Designing an antibody against a DUF1858 domain-containing protein

The target is a DUF1858 domain-containing protein, with this sequence: MKISKDMTIGEVVRNHPECVEVLFNFGLGCVGCPSAQAETIEEACSVHGMDVNELVEALNKEAK

The starting antibody Fv, numbered sequentially along each chain, is: VH: QVQLVQSGAEVKKPGASVKVSCKASGYDLTSYRVHWVRQAPGQRLEWMGWISPKYGVTRYSQKFQDRVTITRDTSTTTAYMELSSLRSEDTAVYYCALESMEYFSLALEIWGQGTMVTVSS VL: DIVMTQSPDSLAVSLGERATINCKSSQSLLNSLFEKDSLAWYQQKPGQPPNLLIYWASTRFSGVPDRFSGSGSGTDFTLTISSLQAEDVAVYYCHQSLQSPQTFGGGTKVEIK

Co-folded model of the target and the binder:
């Protein structure tokens, strides 16, 4: 598992640019917002009412 | 050369619901986000929400959150928008539109022909 | 919500002349991931759906004639039709996709003088 729920959105974008499409499909396309990039995956899912396990699974399927 | 084909015009009474379909024959919908946008006569375009057909994730405009449901059926390449508790001010043309997830244009590149929904008391 | 304000509401321009349409947003449209403004322009003719002209403020969509150009950044954007043709008579809308809810300008009706 290359991406965990404790990583920030900014870390995911920087380290795994191939995952940006996944973030967009889950509605995290406003990754240009500084506060959104500072949130962990878990925090972002909590704020937006998303399933953290679903997002992490989708991210790791695309991660290289 | 790809067109979205929407279901036909509807006339509804206040309090009813309407479900509009949007079929994308020959497309892989999982490469797009499907948006719903309406336009009341003589008014500006109004964004209602989108669905990611690949993941089933939706986002709704807060104005419509209580009344709108956007769904998809990937086996028939069709998206749906259902609006409940209709009022006369919901009279509008309802459009579906595609945003490419490959280009990251963040814009509505392909539009359906529109579905007129008339709500009359 | 990001409010999109277009000016003018209507515009009459002689064939072959320049048409200039302005769009102002209530806050910056800069998407820092892409380092571009999340602003699009659409053309809508009577009885038809909108057609995409410009995205990322200045990128012309495929098949759109060269006479259409977009410019501006931050909160101030312009659509220019360098030499108005008869088929350009339409209502033009700006659109921001940076923030939910996505919002459109009020439109600018372009007519032949």
């Amino acid at each position: 598992m290359k991406i965990s729920k404790d990583m920030t959105i900014g870390e995911v974008v920087r380290n795994h640019p191939e995952c940006v499409e996944v973030l967009f499909n889950f509605g995290l396309g406003c990754v240009g917002c500084p506060s959104a990039q500072a949130e962990t995956i878990e925090e972002a899912c909590s704020v937006h009412g998303m399933d953290v396990n679903e997002l992490v699974e989708a991210l790791n399927k695309e991660a290289k | 050369q790809v067109q979205l084909v929407q279901s036909g015009a509807e006339v509804k009474k206040p309090g009813a619901s309407v479900k509009v379909s949007c079929k994308a024959s020959g497309y892989d919908l999982t490469s797009y986000r499907v948006h719903w946008v309406r336009q009341a006569p003589g008014q500006r375009l109004e964004w209602m929400g989108w669905i990611s057909p690949k993941y089933g994730v939706t986002r709704y405009s807060q104005k419509f959150q209580d009344r709108v449901t956007i769904t998809r059926d990937t086996s028939t390449t069709t998206a749906y928008m259902e609006l409940s508790s209709l009022r006369s001010e919901d009279t509008a043309v309802y459009y579906c539109a595609l945003e490419s997830m490959e280009y990251f244009s963040l814009a509505l590149e392909i539009w359906g022909q529109g579905t007129m929904v008339t709500v009359s008391s | 919500d990001i409010v999109m304000t277009q000016s003018p509401d209507s515009l009459a321009v002689s064939l072959g002349e320049r048409a200039t349409i302005n769009c102002k947003s209530s806050q910056s449209l800069l998407n820092s991931l892409f380092e571009k403004d999340s602003l699009a322009w659409y053309q809508q003719k009577p009885g038809q759906p909108p057609n995409l002209l410009i995205y990322w403020a200045s990128t012309r969509f495929s098949g759109v004639p060269d006479r259409f150009s977009g410019s501006g950044s931050g909160t101030d954007f312009t659509l220019t039709i360098s030499s108005l043709q008869a088929e350009d008579v339409a209502v033009y809308y700006c659109h921001q996709s940076l923030q939910s809810p996505q919002t459109f300008g009020g439109g600018t009706k372009v007519e032949i003088k």

All structures and binding effects here are computer predictions, not measurements.

Problem: Step 1 changes D to G at position 28 and E to K at position 102, both in VH. How does binding respond?

Solution: The pair is expected to enhance affinity and becomes the reference. Position 28, in CDR-H1, makes no steady contact with either residue. In CDR-H3, K102 now grazes target E21, so replacing a negative charge with a positive one may help. VL S32 also gains hydrogen bonds to the target's V31 backbone. Neither substitution is tested alone.

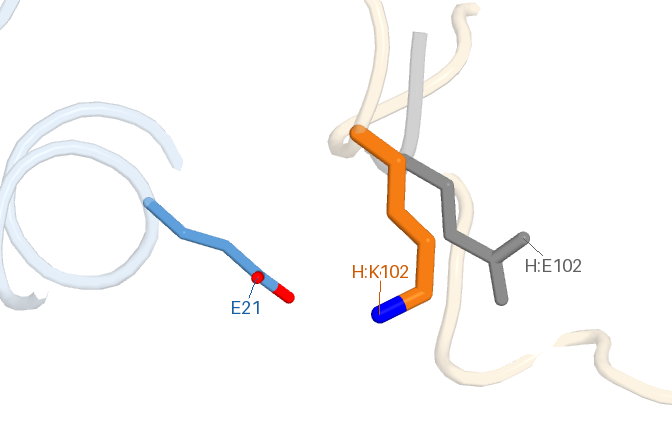
VH E to K at position 102 near target E21, with the old side chain gray, the new one orange and the target blue. Dashes in these pictures mark polar contacts in a single prediction; the text follows the consensus of the predictions, so the two can differ.

Problem: What follows in step 2 from V to A at VH position 57, with S to D at 32 and F to L at 34 in VL?

Solution: A loss is predicted, so the reference stays. VH A57 and VL L34 still meet target F26 and F24, respectively, but offer less hydrophobic surface. In CDR-L1, D32 rests against target G32 and C33, giving up the serine's contact with P34 and its hydrogen bonds to V31 and Q37. New contacts from VH R59 to target F26 and H48 apparently cannot compensate.

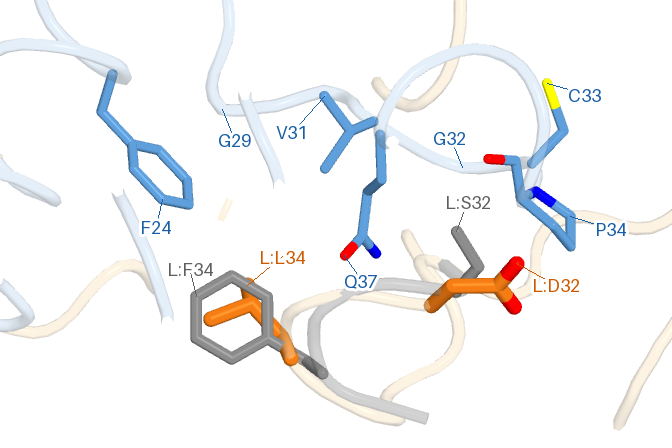
VL S to D at position 32 and F to L at 34, with target F24 and V31 through P34.

Problem: Step 3 changes S to A at position 52, Y to S at 55 and M to R at 101, all in VH. What happens?

Solution: The predicted loss is large, and no reliable binding pose emerges. In the reference, CDR-H2 holds target N25 through a hydrogen bond from S52, while Y55 covers V22, N25, F26 and A58. M101 in CDR-H3 lies against target E21, F24 and N25. Removing a hydroxyl and a ring while adding a charge plausibly undermines this whole patch.

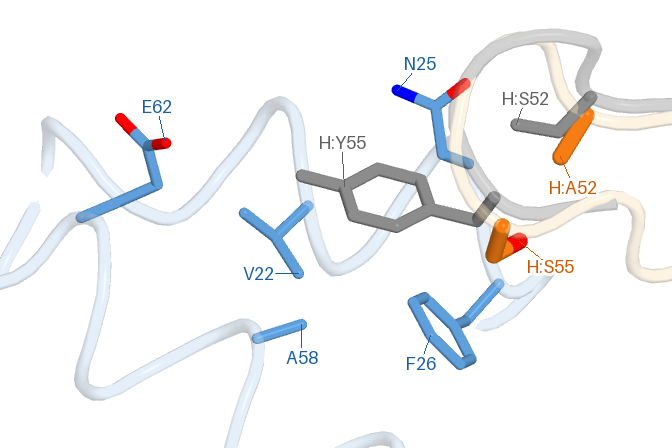
VH Y to S at position 55 and S to A at 52, overlaid on the reference pose near target N25, F26 and A58.

Problem: How does CDR-H2 take step 4, with S to Y at VH position 52 and K to Y at 54?

Solution: This is expected to reduce affinity sharply, and the model cannot place the antibody with confidence. Tyrosine keeps a hydroxyl but may be too bulky for the spot where S52 bonds to target N25. Position 54 also loses a positive charge that lightly touched the target's acidic E21 and E62.

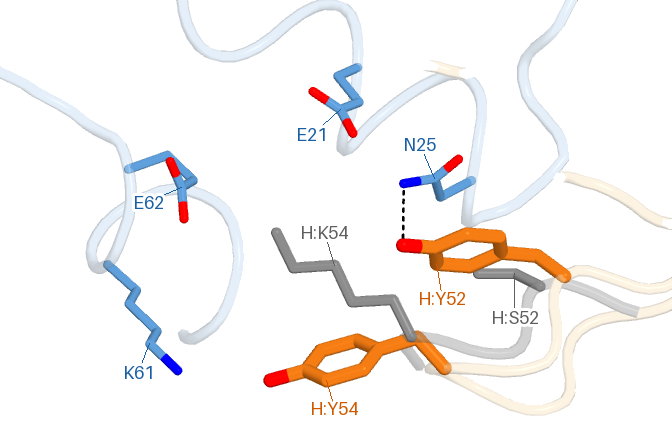
VH S to Y at position 52 and K to Y at 54, near target E21, N25 and E62.

Problem: Step 5 combines F to L at VH position 104 with N to Q at 31 and S to H at 32 in VL. What is the effect?

Solution: The result is a predicted gain, and all three substitutions enter the reference. VL N31 only brushed target G29, C30 and V31, whereas the longer Q31 reaches the G29 backbone with a hydrogen bond. VL H32 trades the serine's hydrogen bonds for ring packing against target C33 and P34. VH L104 keeps the contact with target F24 but lets go of V20 and E21. A better fit of CDR-L1 to the target loop is a plausible explanation, though the contributions cannot be separated.

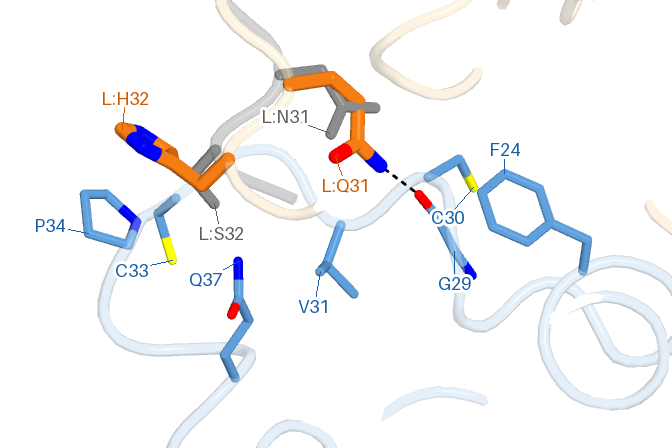
VL S to H at position 32 and N to Q at 31, along the target's G29 to P34 loop.

Problem: What does step 6 do with L to F at 29 and T to L at 30 in VH, plus L to F at VL position 30?

Solution: Predicted affinity is about the same, and the reference is kept. None of these CDR-H1 and CDR-L1 positions steadily contacts the target before or after, so the added bulk seems to have nothing to grip.

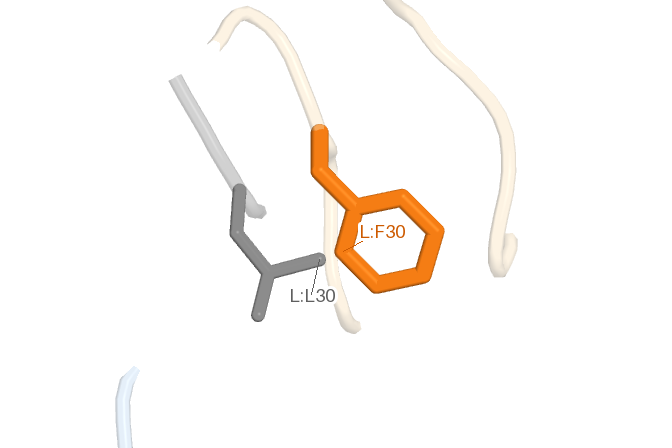
VL L to F at position 30, with no target residue close enough to show.

Problem: Step 7 makes Y to F at VH position 55, with H to N at 32 and L to Q at 98 in VL. How does it fare?

Solution: It is expected to reduce affinity. VH F55 preserves the packing against target N25, F26 and A58, and VL position 98 in CDR-L3 stays clear of the target. VL N32, however, meets target G32 in place of C33 and P34. The salt bridge from VH K54 to target E62 disappears, as does the contact of VL L33 with target F24. Losing the histidine ring may matter, but so may losing the tyrosine hydroxyl.

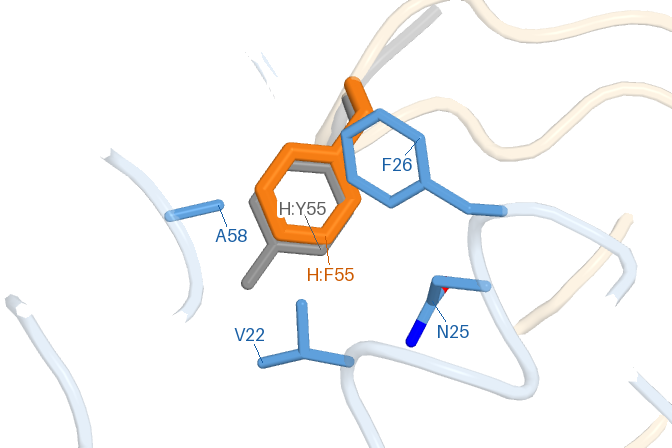
VH Y to F at position 55, beside target V22, N25, F26 and A58.

Problem: What comes of step 8, with P to V at 53 and S to T at 105 in VH, and E to Q at VL position 35?

Solution: A gain is predicted, and this design is the new reference. None of the old or new residues steadily touches the target, so contacts do not explain it. Each sits next to interface residues, in CDR-H2, CDR-H3 and CDR-L1 respectively, and might influence how those loops are held.

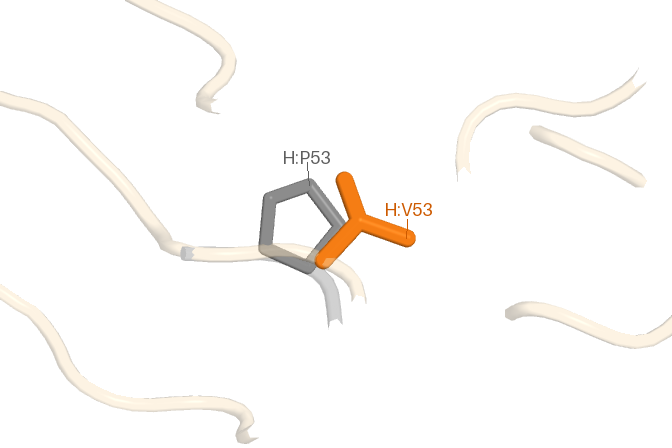
VH P to V at position 53, with no target residue within drawing range.

Problem: Does binding change in step 9, with Y to E at VH position 103 and S to A at VL position 38?

Solution: Affinity is expected to stay roughly level, so neither is adopted. Both positions lack steady target contacts in either form, which may be why even swapping a ring for an acid in CDR-H3 is tolerated.

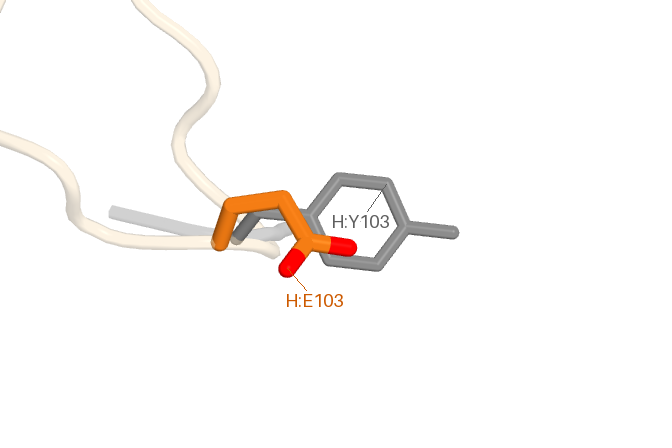
VH Y to E at position 103, with no target residue near enough to draw.

Problem: Step 10 takes T to L at 30 and Y to E at 103 in VH, and adds S to T at VL position 100. What results?

Solution: The prediction is essentially unchanged, as is the reference. The VH positions remain out of steady contact, and so does VL position 100 in CDR-L3, where the extra methyl group finds no partner on the target.

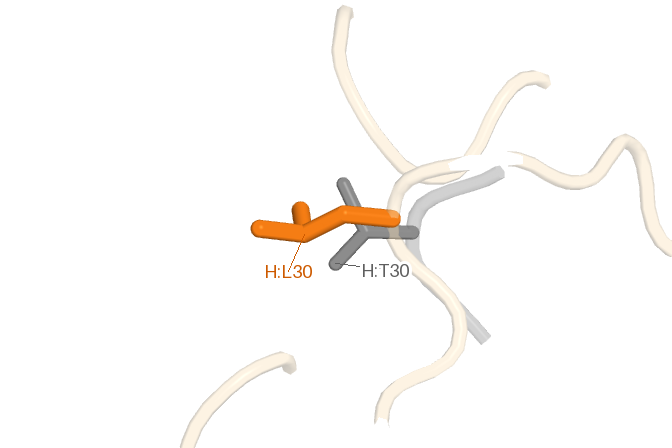
VH T to L at position 30, with no target residue close by.

Problem: In step 11, L to F at 29 and T to L at 30 in VH accompany Q to H at VL position 31. What is the outcome?

Solution: A large loss is predicted. VL H31 keeps the hydrogen bond to the target's G29 backbone and adds packing against G32, while VL H32 gains a backbone hydrogen bond to that same glycine. These contacts do not account for the drop. The VH substitutions still touch nothing and were part of the neutral step 6, so suspicion falls on H31.

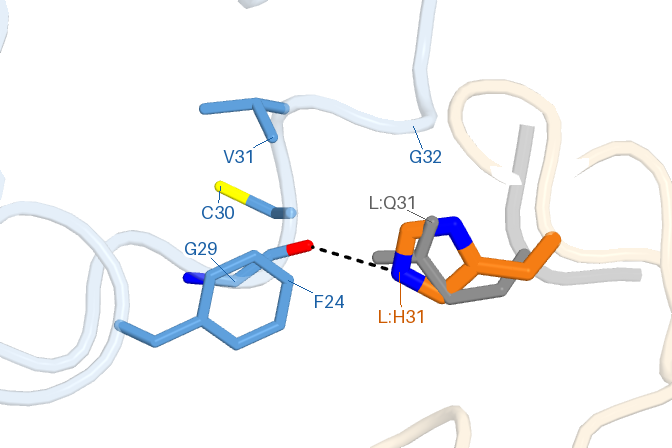
VL Q to H at position 31, near target G29 through G32.

Problem: What happens in step 12 with R to Y at VH position 33 and L to H at VL position 33?

Solution: The pair is expected to reduce affinity greatly, leaving no dependable pose. Both original residues engage target F24: VH R33 in CDR-H1 bonds to its backbone, and VL L33 packs against it and V20. Tyrosine may not reproduce arginine's bonding geometry, and histidine is a more polar partner for that hydrophobic surface.

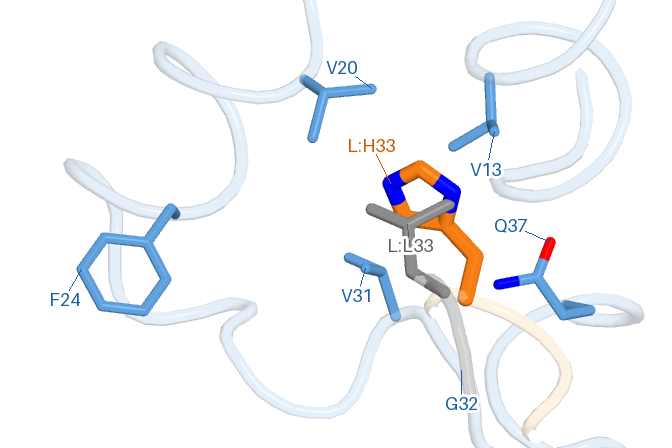
VL L to H at position 33, near target V13, V20 and F24.

Problem: Step 13 pairs S to Y at VH position 52 with Y to P at 55. How does the design respond?

Solution: The predicted loss is severe, with no convincing complex. As in step 4, a large ring replaces the serine that bonds to target N25. Proline also removes the aromatic cover over target V22, N25, F26 and A58, and may distort CDR-H2.

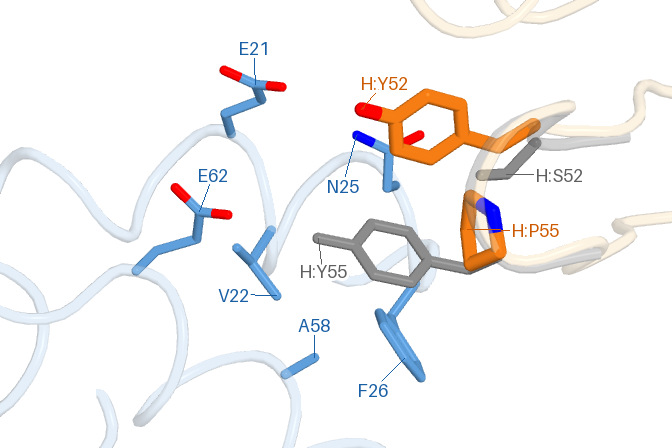
VH Y to P at position 55 and S to Y at 52, laid onto the reference pose near target V22, N25, F26 and A58.

Problem: What is the effect of step 14, with M to H at 101 and L to Y at 104 in VH, and L to G at VL position 33?

Solution: Affinity is expected to fall steeply, and the binding pose becomes uncertain. All three original side chains pack against target F24, with VH M101 also touching N25 and VL L33 touching V20. Stiffer, more polar rings in CDR-H3 and a missing side chain in CDR-L1 probably break up this hydrophobic cluster.

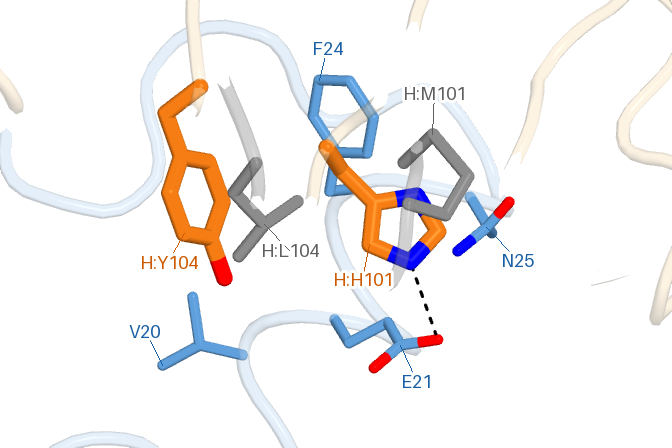
VH M to H at position 101 and L to Y at 104, around target V20, E21, F24 and N25.

Problem: Step 15 changes R to Q at 33 and S to R at 52 in VH, and L to P at VL position 33. What follows?

Solution: It is expected to reduce affinity, and the antibody binds in a different modelled pose. VH Q33 bonds to target N15 instead of F24, VH R52 leaves N25 for a salt bridge with E11, and VL P33 meets V13 and V20 rather than V20 and F24. The new interactions seem a poor exchange for the hold on F24 and N25.

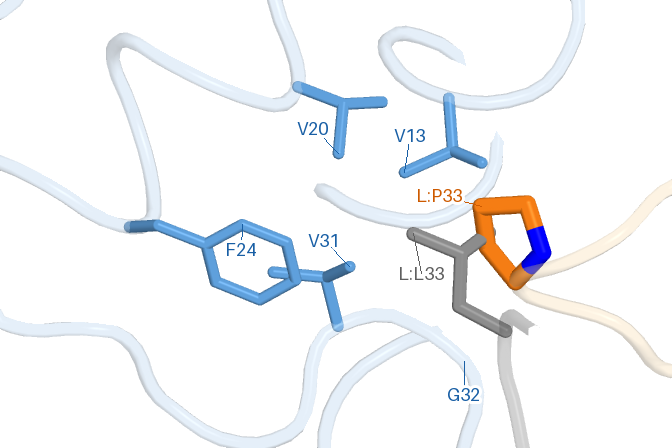
VL L to P at position 33, near target V13, V20 and F24.

Problem: How does step 16 turn out, with R to L at 33 and M to Y at 101 in VH, and F to Y at VL position 34?

Solution: A large predicted loss comes with a shifted pose. VH L33 touches target F24 but its side chain cannot hydrogen bond, VH Y101 covers V20, E21 and F24 but leaves N25, and VL Y34 slips off F24 to skim V20 and G29. VH S31 and E99 pick up contacts with target E21 and F24, respectively. Meanwhile VH L104 and L106 lose F24 and the salt bridge from VH K54 to E62 breaks, which likely outweighs those additions.

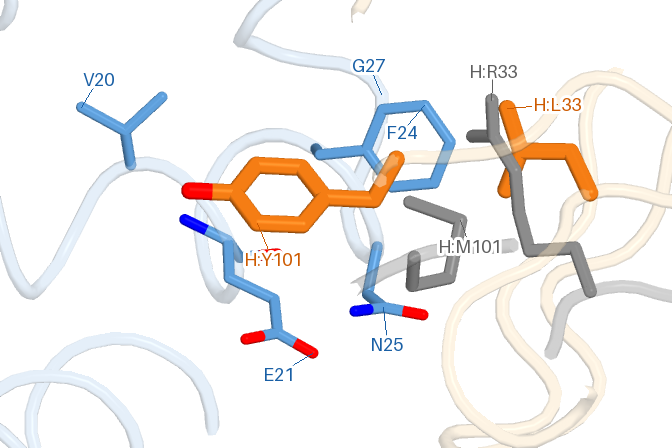
VH M to Y at position 101 and R to L at 33, near target V20, E21, F24 and N25.

Problem: What does step 17 bring, with R to A at 33 and K to R at 102 in VH, and S to A at VL position 38?

Solution: This is expected to reduce affinity markedly. VH A33 loses the hydrogen bond to target F24, the pose shifts, and VL H32 comes away from target C33. VH R102 keeps the positive charge and merely grazes target E21, while VL A38 makes no steady contact and was tolerated in step 9. Removing R33 is therefore the likeliest cause.

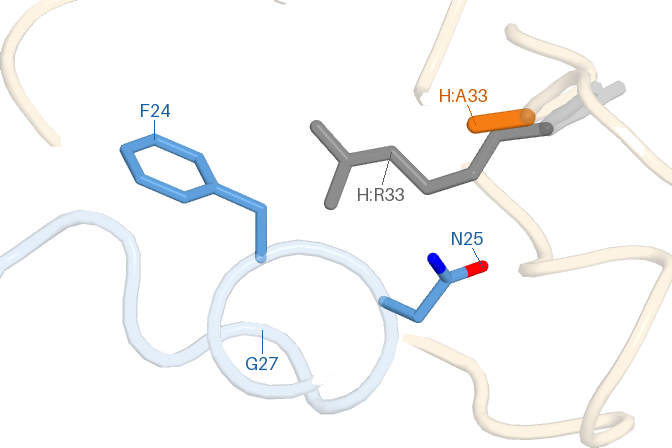
VH R to A at position 33, near target F24, N25 and G27.

The best design is the reference from step 8, carrying the substitutions of steps 1, 5 and 8. It shows a large predicted gain over the start, with moderate confidence in the modelled interface. Its sequence is: VH: QVQLVQSGAEVKKPGASVKVSCKASGYGLTSYRVHWVRQAPGQRLEWMGWISVKYGVTRYSQKFQDRVTITRDTSTTTAYMELSSLRSEDTAVYYCALESMKYLTLALEIWGQGTMVTVSS VL: DIVMTQSPDSLAVSLGERATINCKSSQSLLQHLFQKDSLAWYQQKPGQPPNLLIYWASTRFSGVPDRFSGSGSGTDFTLTISSLQAEDVAVYYCHQSLQSPQTFGGGTKVEIK

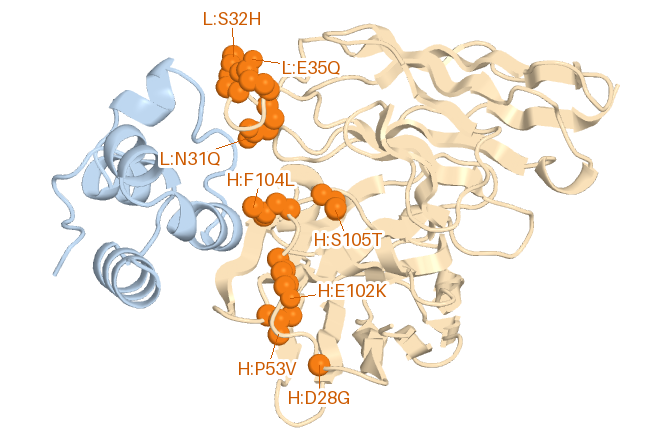
The final complex, with the target pale blue, the antibody pale orange and the side chains that differ from the start as orange spheres.

The predictions favor a binder built around target F24, surrounded by hydrophobic side chains from VH M101, L104 and L106 and VL L33 and F34. VH R33 bonds to the F24 backbone, and every design replacing it brings a predicted loss. In CDR-H2, they favor a small hydroxyl at 52 for target N25, tyrosine at 55 and valine at 57 against F26, and lysine at 54 for E62, with VH W50 and R59 meeting target G27. In CDR-L1, glutamine at 31 suits the target's G29 backbone, and histidine at 32 fits against G32 and C33.

The models argue against bulk at VH position 52, loss of the ring at VH 55, polar or truncated side chains around target F24, and histidine at VL 31. Since the substitutions come in groups, these preferences are inferences. Positions without steady contact are often neutral, though changes beside the interface residues can still bring a predicted gain.